The target was large ribosomal subunit protein uL14c, from Helicosporidium sp. subsp. Simulium jonesii.

Target sequence: MIQAQTILQVADNTGAKEIMCIRVLRGSSKKGARVGDIIVAVVKKTKKQTSVKKSEIVRAVIVRTRTTIHRANGMHLKFNENAAVLVTKELHPKGTRLFGPIPYECSEAGLNSIISLAPYII

Starting antibody Fv, with heavy chain (HC) and light chain (LC) each numbered sequentially: VH: EVQLVQSGAEVKKPGESLKISCKGSGYTLTIYSIGWVRQMPGKGLEWMGIIFPRSGRIRYSPSFQGQVTISADKSITTAYLQWSSLKASDTAMYYCARLEPRGRLDYWGQGTLVTVSS VL: DIVMTQTPLSSPVTLGQPASISCRSSQSLGPEIGRAYLSWLQQRPGQPPRLLIYDGSNRASGVPDRFSGSGAGTDFTLKISRVEAEDVGVYYCMQWFSTTYTFGGGTKVEIK

Predicted structure:
């Protein structure tokens, strides 16, 4: 579960590398956020000379979690990282390219803008 | 070859139940979803909802939430659209459409005409 | 929900002449052509819809090159360079940015 103060890797080409969750904007419950949920976060690390700056407040969609995702066929999916993609208020990706696998749960959350850019959908 | 084959036309009376089907073949059934579209006589297309194969979750259009039930068989080869109590206003053509993994609707079934009249 | 507005409602066209159909969305469907969350569907009389154009500008398999899509953001256009008899039918734009998909009201193309 992603909560306040959780650090996430940024899985896009915006130049941001790490963000820290401040709060959950759109989630299933108060217990935390999961894949497909939207958070407000602060940028903690960036590449040199990027449009996204350290300490900037951003919106992000969670695309991978260490928490297990349960699927109807009995399959369980989890990742070795927590990762997110930066989005605008309108849920457009801020980057043009996503990195790593994106689970189908993003489509179920109504986020075609994210899953359509995925290099792999798992 | 990708095919979406729907069940045949139905003539019903108000208050009767109905379940129509859409069988997908010729593609990887575990990664594509089936959605439903209504077309009332002489009108445009309306999105009803979709069932996702990996989770079994259903996402309804707000206009159709509580009006119909979308489901699928265990093998996810056949999607269903069903009414517990039909109304005359349910008279329409119903299409199924395949959702490819990135979000596009790429193939459509032949349609099932449902006629509800006393 | 994202509202899709099509114009014109009807497009009577002389055979061999061009037709142009406009679609406007209530919010952006992407900043660039070729990645727009916009499809065009063709529904010939008595037939189901079929995918004509995807991503704003890409022709689906088997679609003749006289069909072209353009636009970005909120404004999109479908053009038929030379209308043929088989092109009679209703054309719909459809957004797929959201999984609550919405359609334009349709444009009837007919031979005058």
């Amino acid at each position: 579960m992603i909560q306040a103060q959780t650090i996430l890797q940024v899985a896009d080409n915006t130049g941001a590398k790490e963000i820290m969750c401040i709060r959950v904007l759109r989630g299933s419950s108060k217990k935390g956020a999961r894949v497909g949920d939207i958070i407000v976060a602060v940028v903690k690390k960036t590449k040199k000379q990027t449009s996204v700056k350290k300490s900037e407040i951003v919106r992000a969609v969670i695309v991978r979690t260490r928490t297990t995702i349960h699927r109807a066929n009995g399959m369980h999916l989890k990742f070795n990282e927590n990762a997110a993609v930066l989005v605008t208020k309108e849920l457009h990706p801020k980057g043009t390219r996503l990195f790593g696998p994106i689970p189908y749960e993003c489509s179920e959350a109504g986020l075609n803008s994210i899953i359509s850019l995925a290099p792999y959908i798992i | 070859e990708v095919q979406l084959v729907q069940s045949g036309a139905e003539v019903k009376k108000p208050g009767e139940s109905l379940k129509i089907s859409c069988k997908g073949s010729g593609y990887t059934l575990t990664i594509y979803s089936i959605g439903w579209v209504r077309q009332m006589p002489g009108k445009g297309l309306e999105w009803m909802g979709i069932i996702f194969p990996r989770s079994g979750r259903i996402r309804y259009s707000p206009s159709f939430q509580g009006q119909v039930t979308i489901s699928a068989d265990k093998s996810i080869t056949t999607a269903y659209l069903q009414w517990s109590s039909l109304k005359a206003s349910d008279t329409a053509m119903y299409y199924c459409a395949r959702l490819e993994p990135r979000g596009r609707l790429d193939y459509w079934g032949q349609g099932t005409l449902v006629t509800v009249s006393s | 929900d994202i509202v899709m507005t099509q114009t014109p409602l009807s497009s009577p066209v002389t055979l061999g002449q061009p037709a142009s159909i406009s679609c406007r969305s209530s919010q952006s469907l992407g900043p660039e052509i070729g990645r727009a969350y916009l499809s065009w569907l063709q529904q010939r009389p008595g037939q189901p819809p079929r995918l004509l154009i995807y991503d704003g500008s890409n022709r689906a398999s088997g679609v003749p090159d006289r069909f072209s899509g353009s636009g970005a953001g909120t404004d999109f256009t479908l053009k038929i360079s030379r209308v043929e008899a088989e092109d009679v039918g209703v054309y719909y734009c459809m957004q797929w940015f959201s999984t609550t998909y919405t359609f334009g009201g349709g444009t009837k193309v007919e031979i005058k």

Nothing was measured in a lab: every structure and every effect came from computational prediction.

## Variant 1: HC 54

We begin with HC Arg54Asp, in CDR-H2. The arginine lay against target Tyr104 and the like-charged Arg71, and shared a backbone hydrogen bond with target Ala72. The predicted verdict was an impaired binder. Aspartate hydrogen-bonded to target Asn73 and Tyr104, but HC Pro101 lost its contact with that tyrosine. Relieving the repulsion apparently did not repay the disturbed packing. The starting design remained the parent, the design to build on.

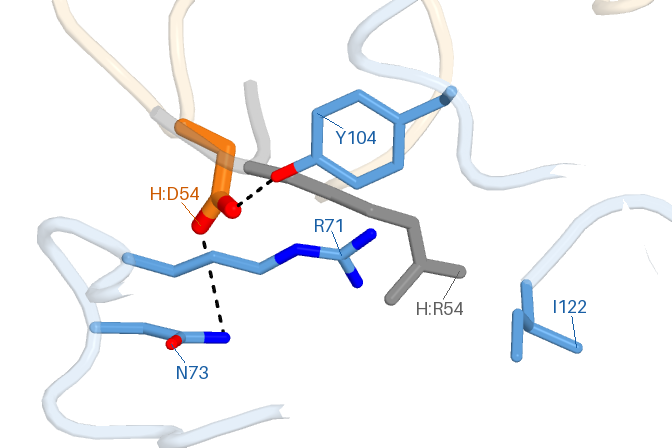
HC Arg54Asp, old side chain gray and new orange, with target Arg71, Asn73 and Tyr104 in blue. These views use one predicted model apiece and draw its polar contacts as dashes; some don't hold up in repeat predictions, and the text doesn't count them.

## Variant 2: HC 52 and 54

Next came HC Phe52Tyr with HC Arg54Gly. The phenylalanine rested on target Ser107 and Glu108, the arginine on target Arg71 and Tyr104. Under these changes, predicted affinity moved sharply downward. No reliable binding arrangement emerged, so contacts could not explain the loss.

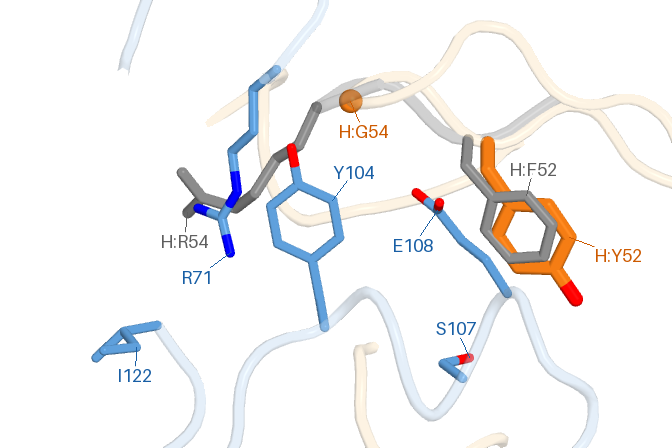
HC Phe52Tyr and Arg54Gly near target Arg71, Tyr104, Ser107 and Glu108.

## Variant 3: HC 31 and LC 99

HC Ile31Lys was paired with LC Thr99Ser. The isoleucine, in CDR-H1, only grazed target Tyr104, while the threonine, in CDR-L3, sat against target Gly110. Against the parent, this pair likely won on binding, and both changes were carried forward. The new residues made the same contacts as the old, leaving the gain unexplained. Lysine may simply have suited the edge of the interface better than a hydrophobic residue.

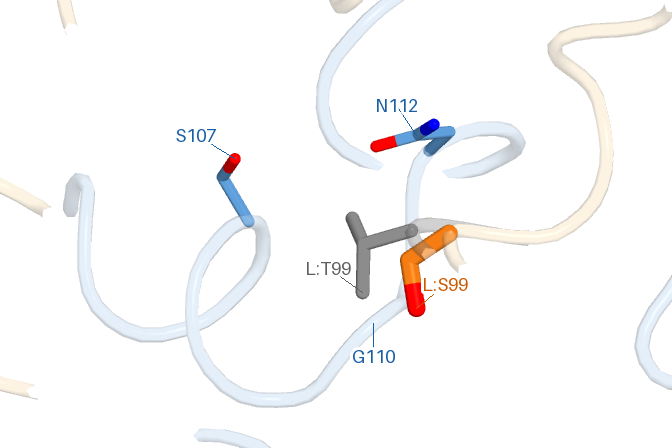
LC Thr99Ser beside target Ser107, Gly110 and Asn112.

## Variant 4: HC 102, LC 37 and 97

This variant combined HC Arg102Lys, LC Tyr37Leu and LC Phe97Tyr. The arginine hydrogen-bonded to the target backbone at Ser116 and Ala118, the tyrosine bonded to target Ser116, and the phenylalanine covered target Leu91, His92 and Ser113. One would expect this variant to bind more weakly than the parent. Lysine kept only the Ala118 bond, leucine met target Asn112 and Ser113, and the new tyrosine bonded to target Glu90 and His92. Packing lost elsewhere, at target Tyr104, Ser107 and Gly110, may have outweighed the additions.

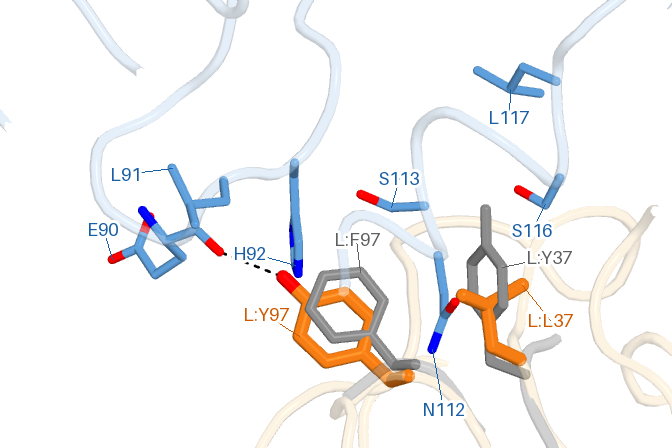
LC Tyr37Leu and Phe97Tyr with target Glu90, His92, Asn112 and Ser113.

## Variant 5: HC 55 and 59

Back in CDR-H2, HC Ser55Val came with HC Arg59Leu. The serine hydrogen-bonded to target Glu108, and the arginine to the target backbone at Ser107 and Glu108. The takeaway: predicted binding deteriorated badly. The binder's placement was uncertain, but neither new side chain could donate a hydrogen bond, a plausible handicap beside a glutamate.

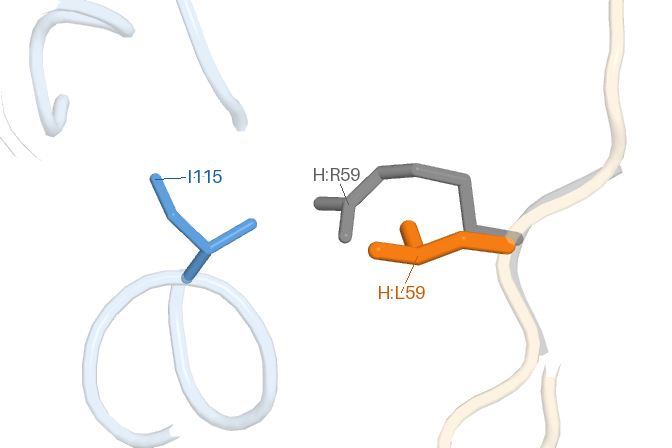
HC Arg59Leu near target Ile115, with the parent overlaid on the variant's pose.

## Variant 6: HC 102

Now consider HC Arg102Lys alone, in CDR-H3. Besides its backbone bonds, the arginine leaned on target Ser116 and Ile121. By prediction, this mutant should bind far less avidly than the parent. Lysine still touched both and reached target Ile115, but the Ser116 bond disappeared, as did LC Trp96's contact with that serine. A narrow amine may have fitted this patch less well than arginine's broad, flat tip.

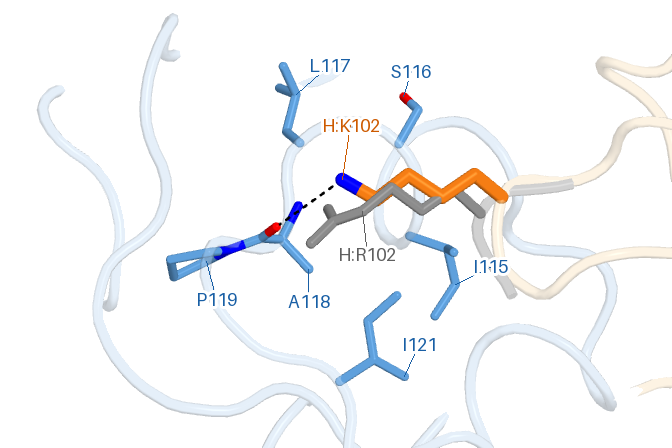
HC Arg102Lys among target Ile115, Ser116, Ala118 and Ile121.

## Variant 7: HC 31 and LC 99

HC Lys31Trp and LC Ser99Tyr put aromatic rings where lysine had brushed target Tyr104 and serine had met target Gly110. The computed verdict was a severely impaired binder. There was no dependable structure to inspect, though either ring might have been too bulky.

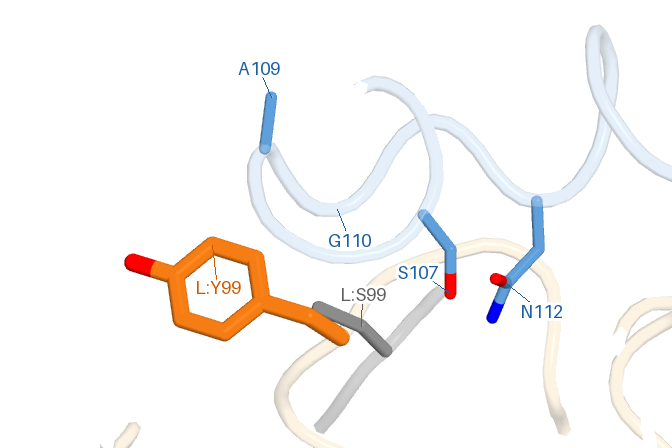
LC Ser99Tyr near target Ala109, Gly110 and Asn112.

## Variant 8: HC 57

HC Arg57His replaced a CDR-H2 arginine that lay along target Glu108 and hydrogen-bonded to its backbone. Under this change, modelled affinity fell steeply. The antibody settled in a different orientation, with histidine against target Ile121. The long, positive arginine had probably helped anchor the loop at the glutamate.

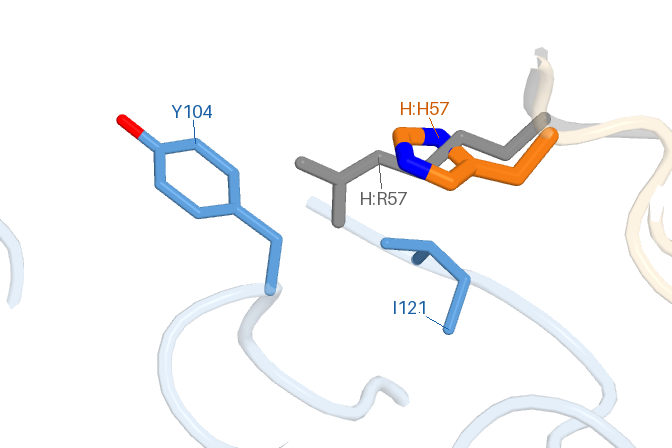
HC Arg57His with target Tyr104 and Ile121, the parent superimposed on the new pose.

## Variant 9: HC 57 and 102, LC 35

HC Arg57His returned with HC Arg102Leu and LC Arg35Val. All three arginines bonded to the target backbone: the first at Glu108, the second at Ser116 and Ala118, the third at Ser116. Against the parent, the trio likely lost on binding. The orientation shifted again, putting histidine on target Ile121, leucine on target His92 and valine on target Glu90. Removing those hydrogen bonds may have released the original arrangement.

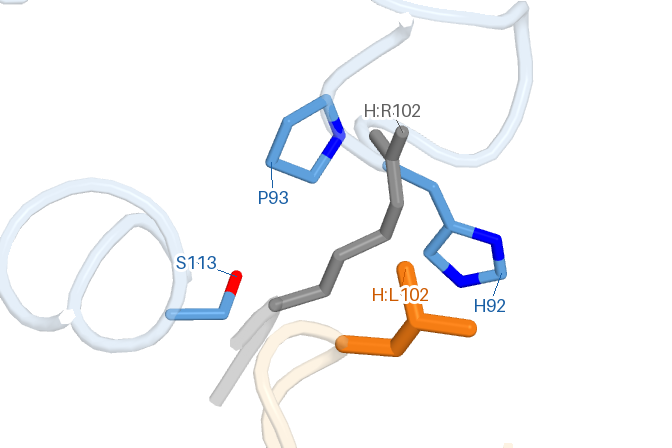
HC Arg102Leu with target His92, Pro93 and Ser113, the parent overlaid on the new pose.

## Variant 10: HC 54 and LC 97

Here HC Arg54Asp joined LC Phe97Tyr. The arginine touched target Tyr104, and the phenylalanine touched target Leu91, His92 and Ser113. One would expect this variant to bind much more weakly than the parent. The complex was too uncertain to show why.

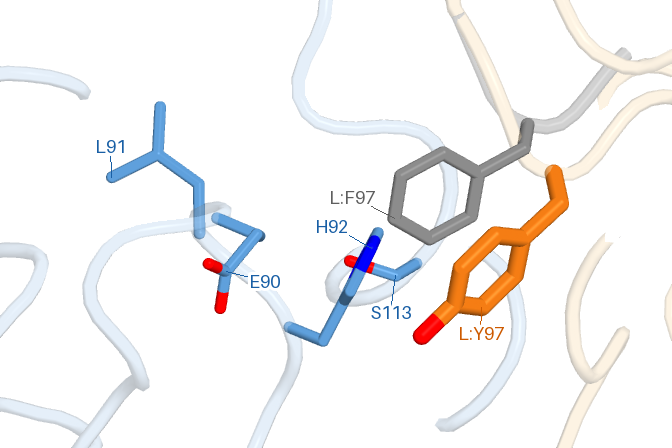
LC Phe97Tyr beside target Glu90, Leu91, His92 and Ser113.

## Variant 11: HC 55 and LC 28

HC Ser55Ala and LC Ser28Tyr replaced two serines, the first bonded to target Glu108, the second just reaching target His92. The takeaway was that computed binding deteriorated greatly. No trustworthy pose resulted. The missing HC hydroxyl could have mattered, as in variant 5, but so could the added bulk in CDR-L1.

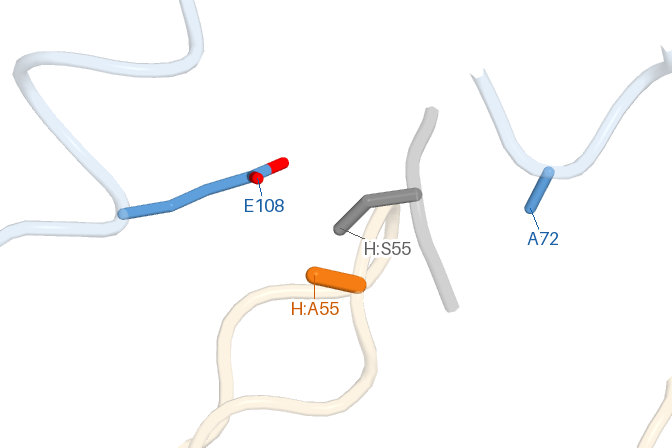
HC Ser55Ala with target Ala72 and Glu108.

## Variant 12: HC 102 and LC 97

HC Arg102Val and LC Phe97Leu shortened two side chains, one resting on target Ser116 and Ile121, the other on target Leu91, His92 and Ser113. This mutant was predicted to bind far less avidly than the parent. Its placement was unresolved, so lost reach and lost aromatic surface were only possible explanations.

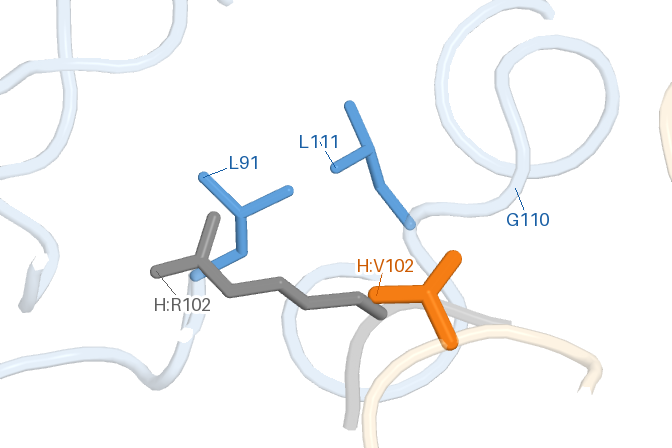
HC Arg102Val with target Leu91, Gly110 and Leu111, the parent superimposed on the variant's pose.

## Variant 13: LC 37

LC Tyr37Leu was then tried alone, in CDR-L1. The tyrosine touched target Ser113 and hydrogen-bonded to target Ser116. The predicted verdict was a slightly improved binder, which became the parent. Leucine and LC Trp96 both settled against target Asn112, and LC Arg35 reached target Leu117. This packing seemed to just outweigh the loss of bonds to Ser116, including the one from HC Arg102.

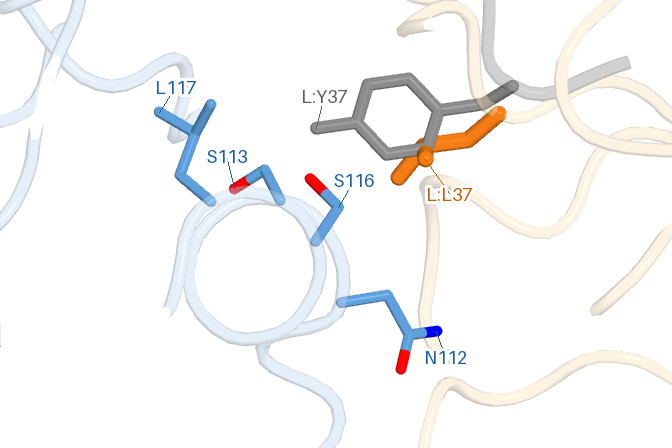
LC Tyr37Leu among target Asn112, Ser113, Ser116 and Leu117.

## Variant 14: HC 54, LC 96 and 97

HC Arg54Asp was combined with LC Trp96Tyr and LC Phe97Tyr. The arginine contacted target Ala72 and Tyr104, the tryptophan target Asn112, and the phenylalanine target His92 and Ser113. Under these changes, predicted affinity moved downward. Aspartate bonded to Ala72, LC Tyr96 kept only its backbone bond to Asn112, and LC Tyr97 packed much as before. The cost may have lain elsewhere, in lost hydrogen bonds from HC Arg59 to target Glu108 and from LC Ser28 to target His92.

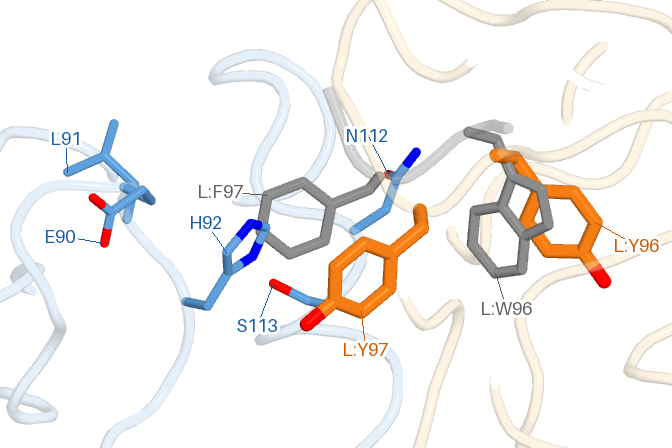
LC Trp96Tyr and Phe97Tyr near target His92, Asn112 and Ser113.

## Variant 15: HC 57 and LC 97

HC Arg57Lys accompanied LC Phe97His. The arginine lay on target Glu108, the phenylalanine on target His92 and Ser113. Against the parent, this pair likely lost on binding. Lysine and histidine bonded to the target backbone at Glu108 and Glu90 respectively, but packing thinned at target Asn112, Ser113, Leu117 and Ile121. New polar contacts apparently could not replace that fit.

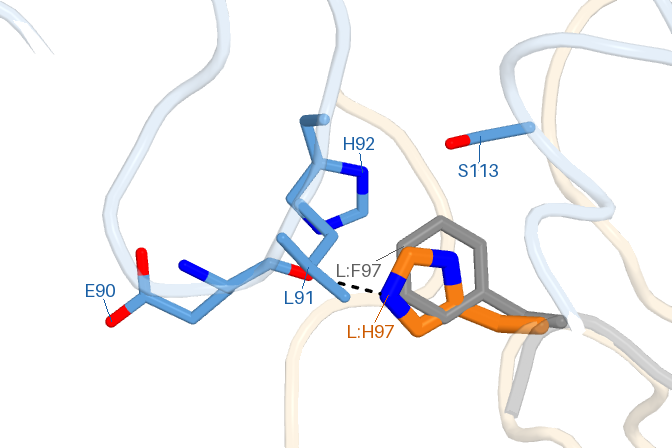
LC Phe97His beside target Glu90, Leu91, His92 and Ser113.

## Variant 16: HC 54 and 99, LC 96

HC Arg54Asp and LC Trp96Tyr appeared again, now with HC Leu99Gln. The arginine contacted target Ala72 and Tyr104, the tryptophan met target Asn112, and the CDR-H3 leucine had no consistent target contact. One would expect this variant to bind more tightly than the parent, and all three changes were kept.

Aspartate lay against target Arg71 and bonded to the backbone of target Ala72, plausibly turning repulsion into attraction, although it also approached target Glu105. LC Tyr96 retained the backbone bond to Asn112, and LC Tyr101 gained a bond there. Glutamine stayed clear of the target. Compared with variant 14, the advantage could have come from keeping LC Phe97, from an indirect effect of glutamine, or both.

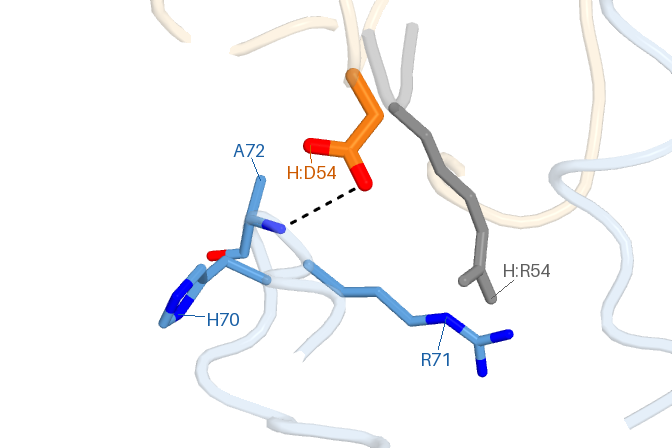
HC Arg54Asp with target His70, Arg71 and Ala72, the previous parent overlaid on the new pose.

## Variant 17: HC 102

HC Arg102Tyr replaced an arginine that by now bonded to the target backbone at Ile115 and Ala118 and touched target Ile121. The takeaway: predicted binding improved slightly, and this became the parent. Tyrosine gave up those bonds and lay against both isoleucines. Its ring perhaps supplied a broad, flat surface, as arginine had and as lysine, leucine and valine could not.

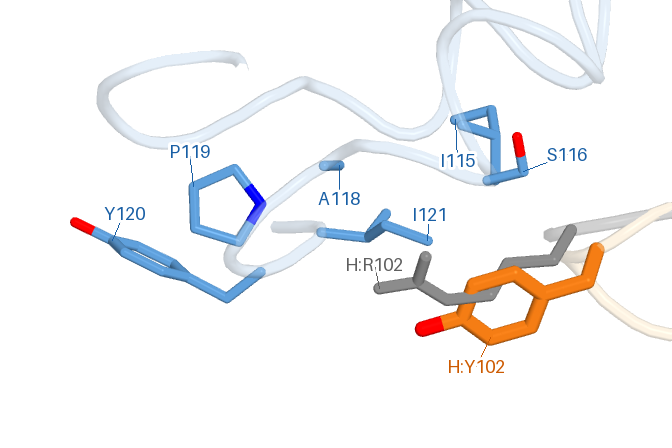
HC Arg102Tyr among target Ile115, Ala118 and Ile121.

## Variant 18: HC 31 and 102, LC 97

This variant carried HC Lys31Gly, HC Tyr102Arg and LC Phe97Tyr. The lysine now rested on target Tyr104 and bonded to it through its backbone. The tyrosine covered target Ile115 and Ile121, and the phenylalanine target His92 and Ser113. By prediction, the mutant should bind less avidly than the parent. Glycine hardly reached Tyr104, arginine recovered its backbone bonds, and LC Tyr97 added no contacts. HC Phe52, Arg57 and Arg59 each lost a contact, suggesting a looser fit along the target helix, though no single change could be blamed.

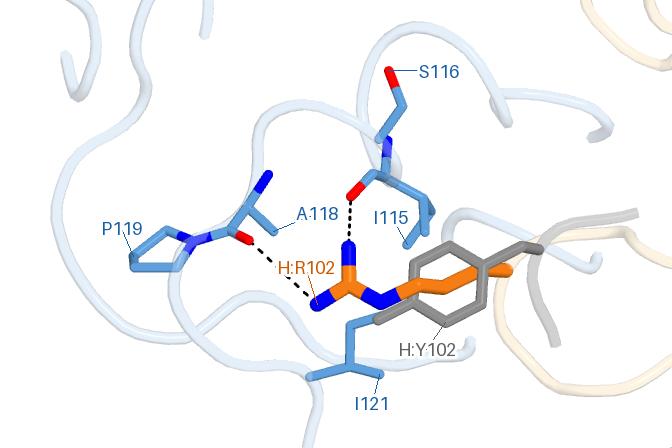
HC Tyr102Arg near target Ile115, Ala118 and Ile121.

## What the target favored

The best design was variant 17, predicted to bind far better than the start. It carried HC Ile31Lys, Arg54Asp, Leu99Gln and Arg102Tyr, with LC Tyr37Leu, Trp96Tyr and Thr99Ser.

Final sequence: VH: EVQLVQSGAEVKKPGESLKISCKGSGYTLTKYSIGWVRQMPGKGLEWMGIIFPDSGRIRYSPSFQGQVTISADKSITTAYLQWSSLKASDTAMYYCARQEPYGRLDYWGQGTLVTVSS VL: DIVMTQTPLSSPVTLGQPASISCRSSQSLGPEIGRALLSWLQQRPGQPPRLLIYDGSNRASGVPDRFSGSGAGTDFTLKISRVEAEDVGVYYCMQYFSSTYTFGGGTKVEIK

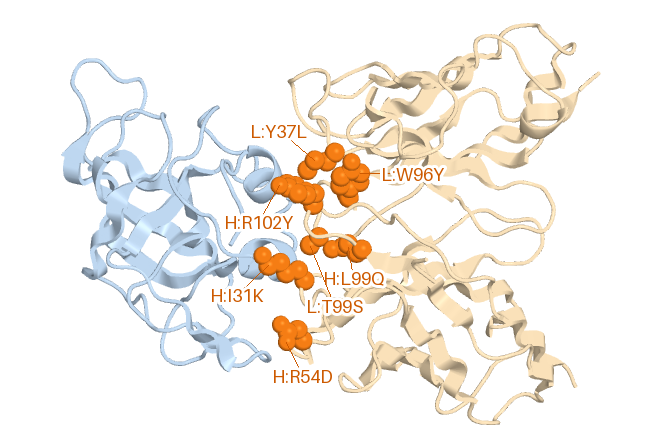
The final complex, with the target pale blue, the binder pale orange and the changed side chains as orange spheres.

Along the target helix from Tyr104 to Ala109, the predictions favored packing by HC Lys31, Phe52 and Pro101. Around target Glu108 they favored a small hydroxyl at HC 55 and arginines at HC 57 and 59, although only position 57 was tested alone. Target Ile115 and Ile121 were best served by a large, flat group at HC 102, with tyrosine slightly ahead of arginine.

On the light chain, the favored arrangement put Leu37 against target Asn112 and Ser113, and Phe97 against target His92 and Ser113. LC Tyr101 and the backbone of LC Tyr96 bonded to target Asn112, and the backbone of LC Ser28 to target His92.

The predictions argued most directly against histidine at HC 57 and lysine at HC 102. Every replacement of LC Phe97 also fared worse, as did bulky rings at HC 31, LC 28 and LC 99, but always alongside other changes. Aspartate at HC 54 lost alone and was favored in only one combination, so charge matching near target Arg71 was best judged together with the rest of the interface.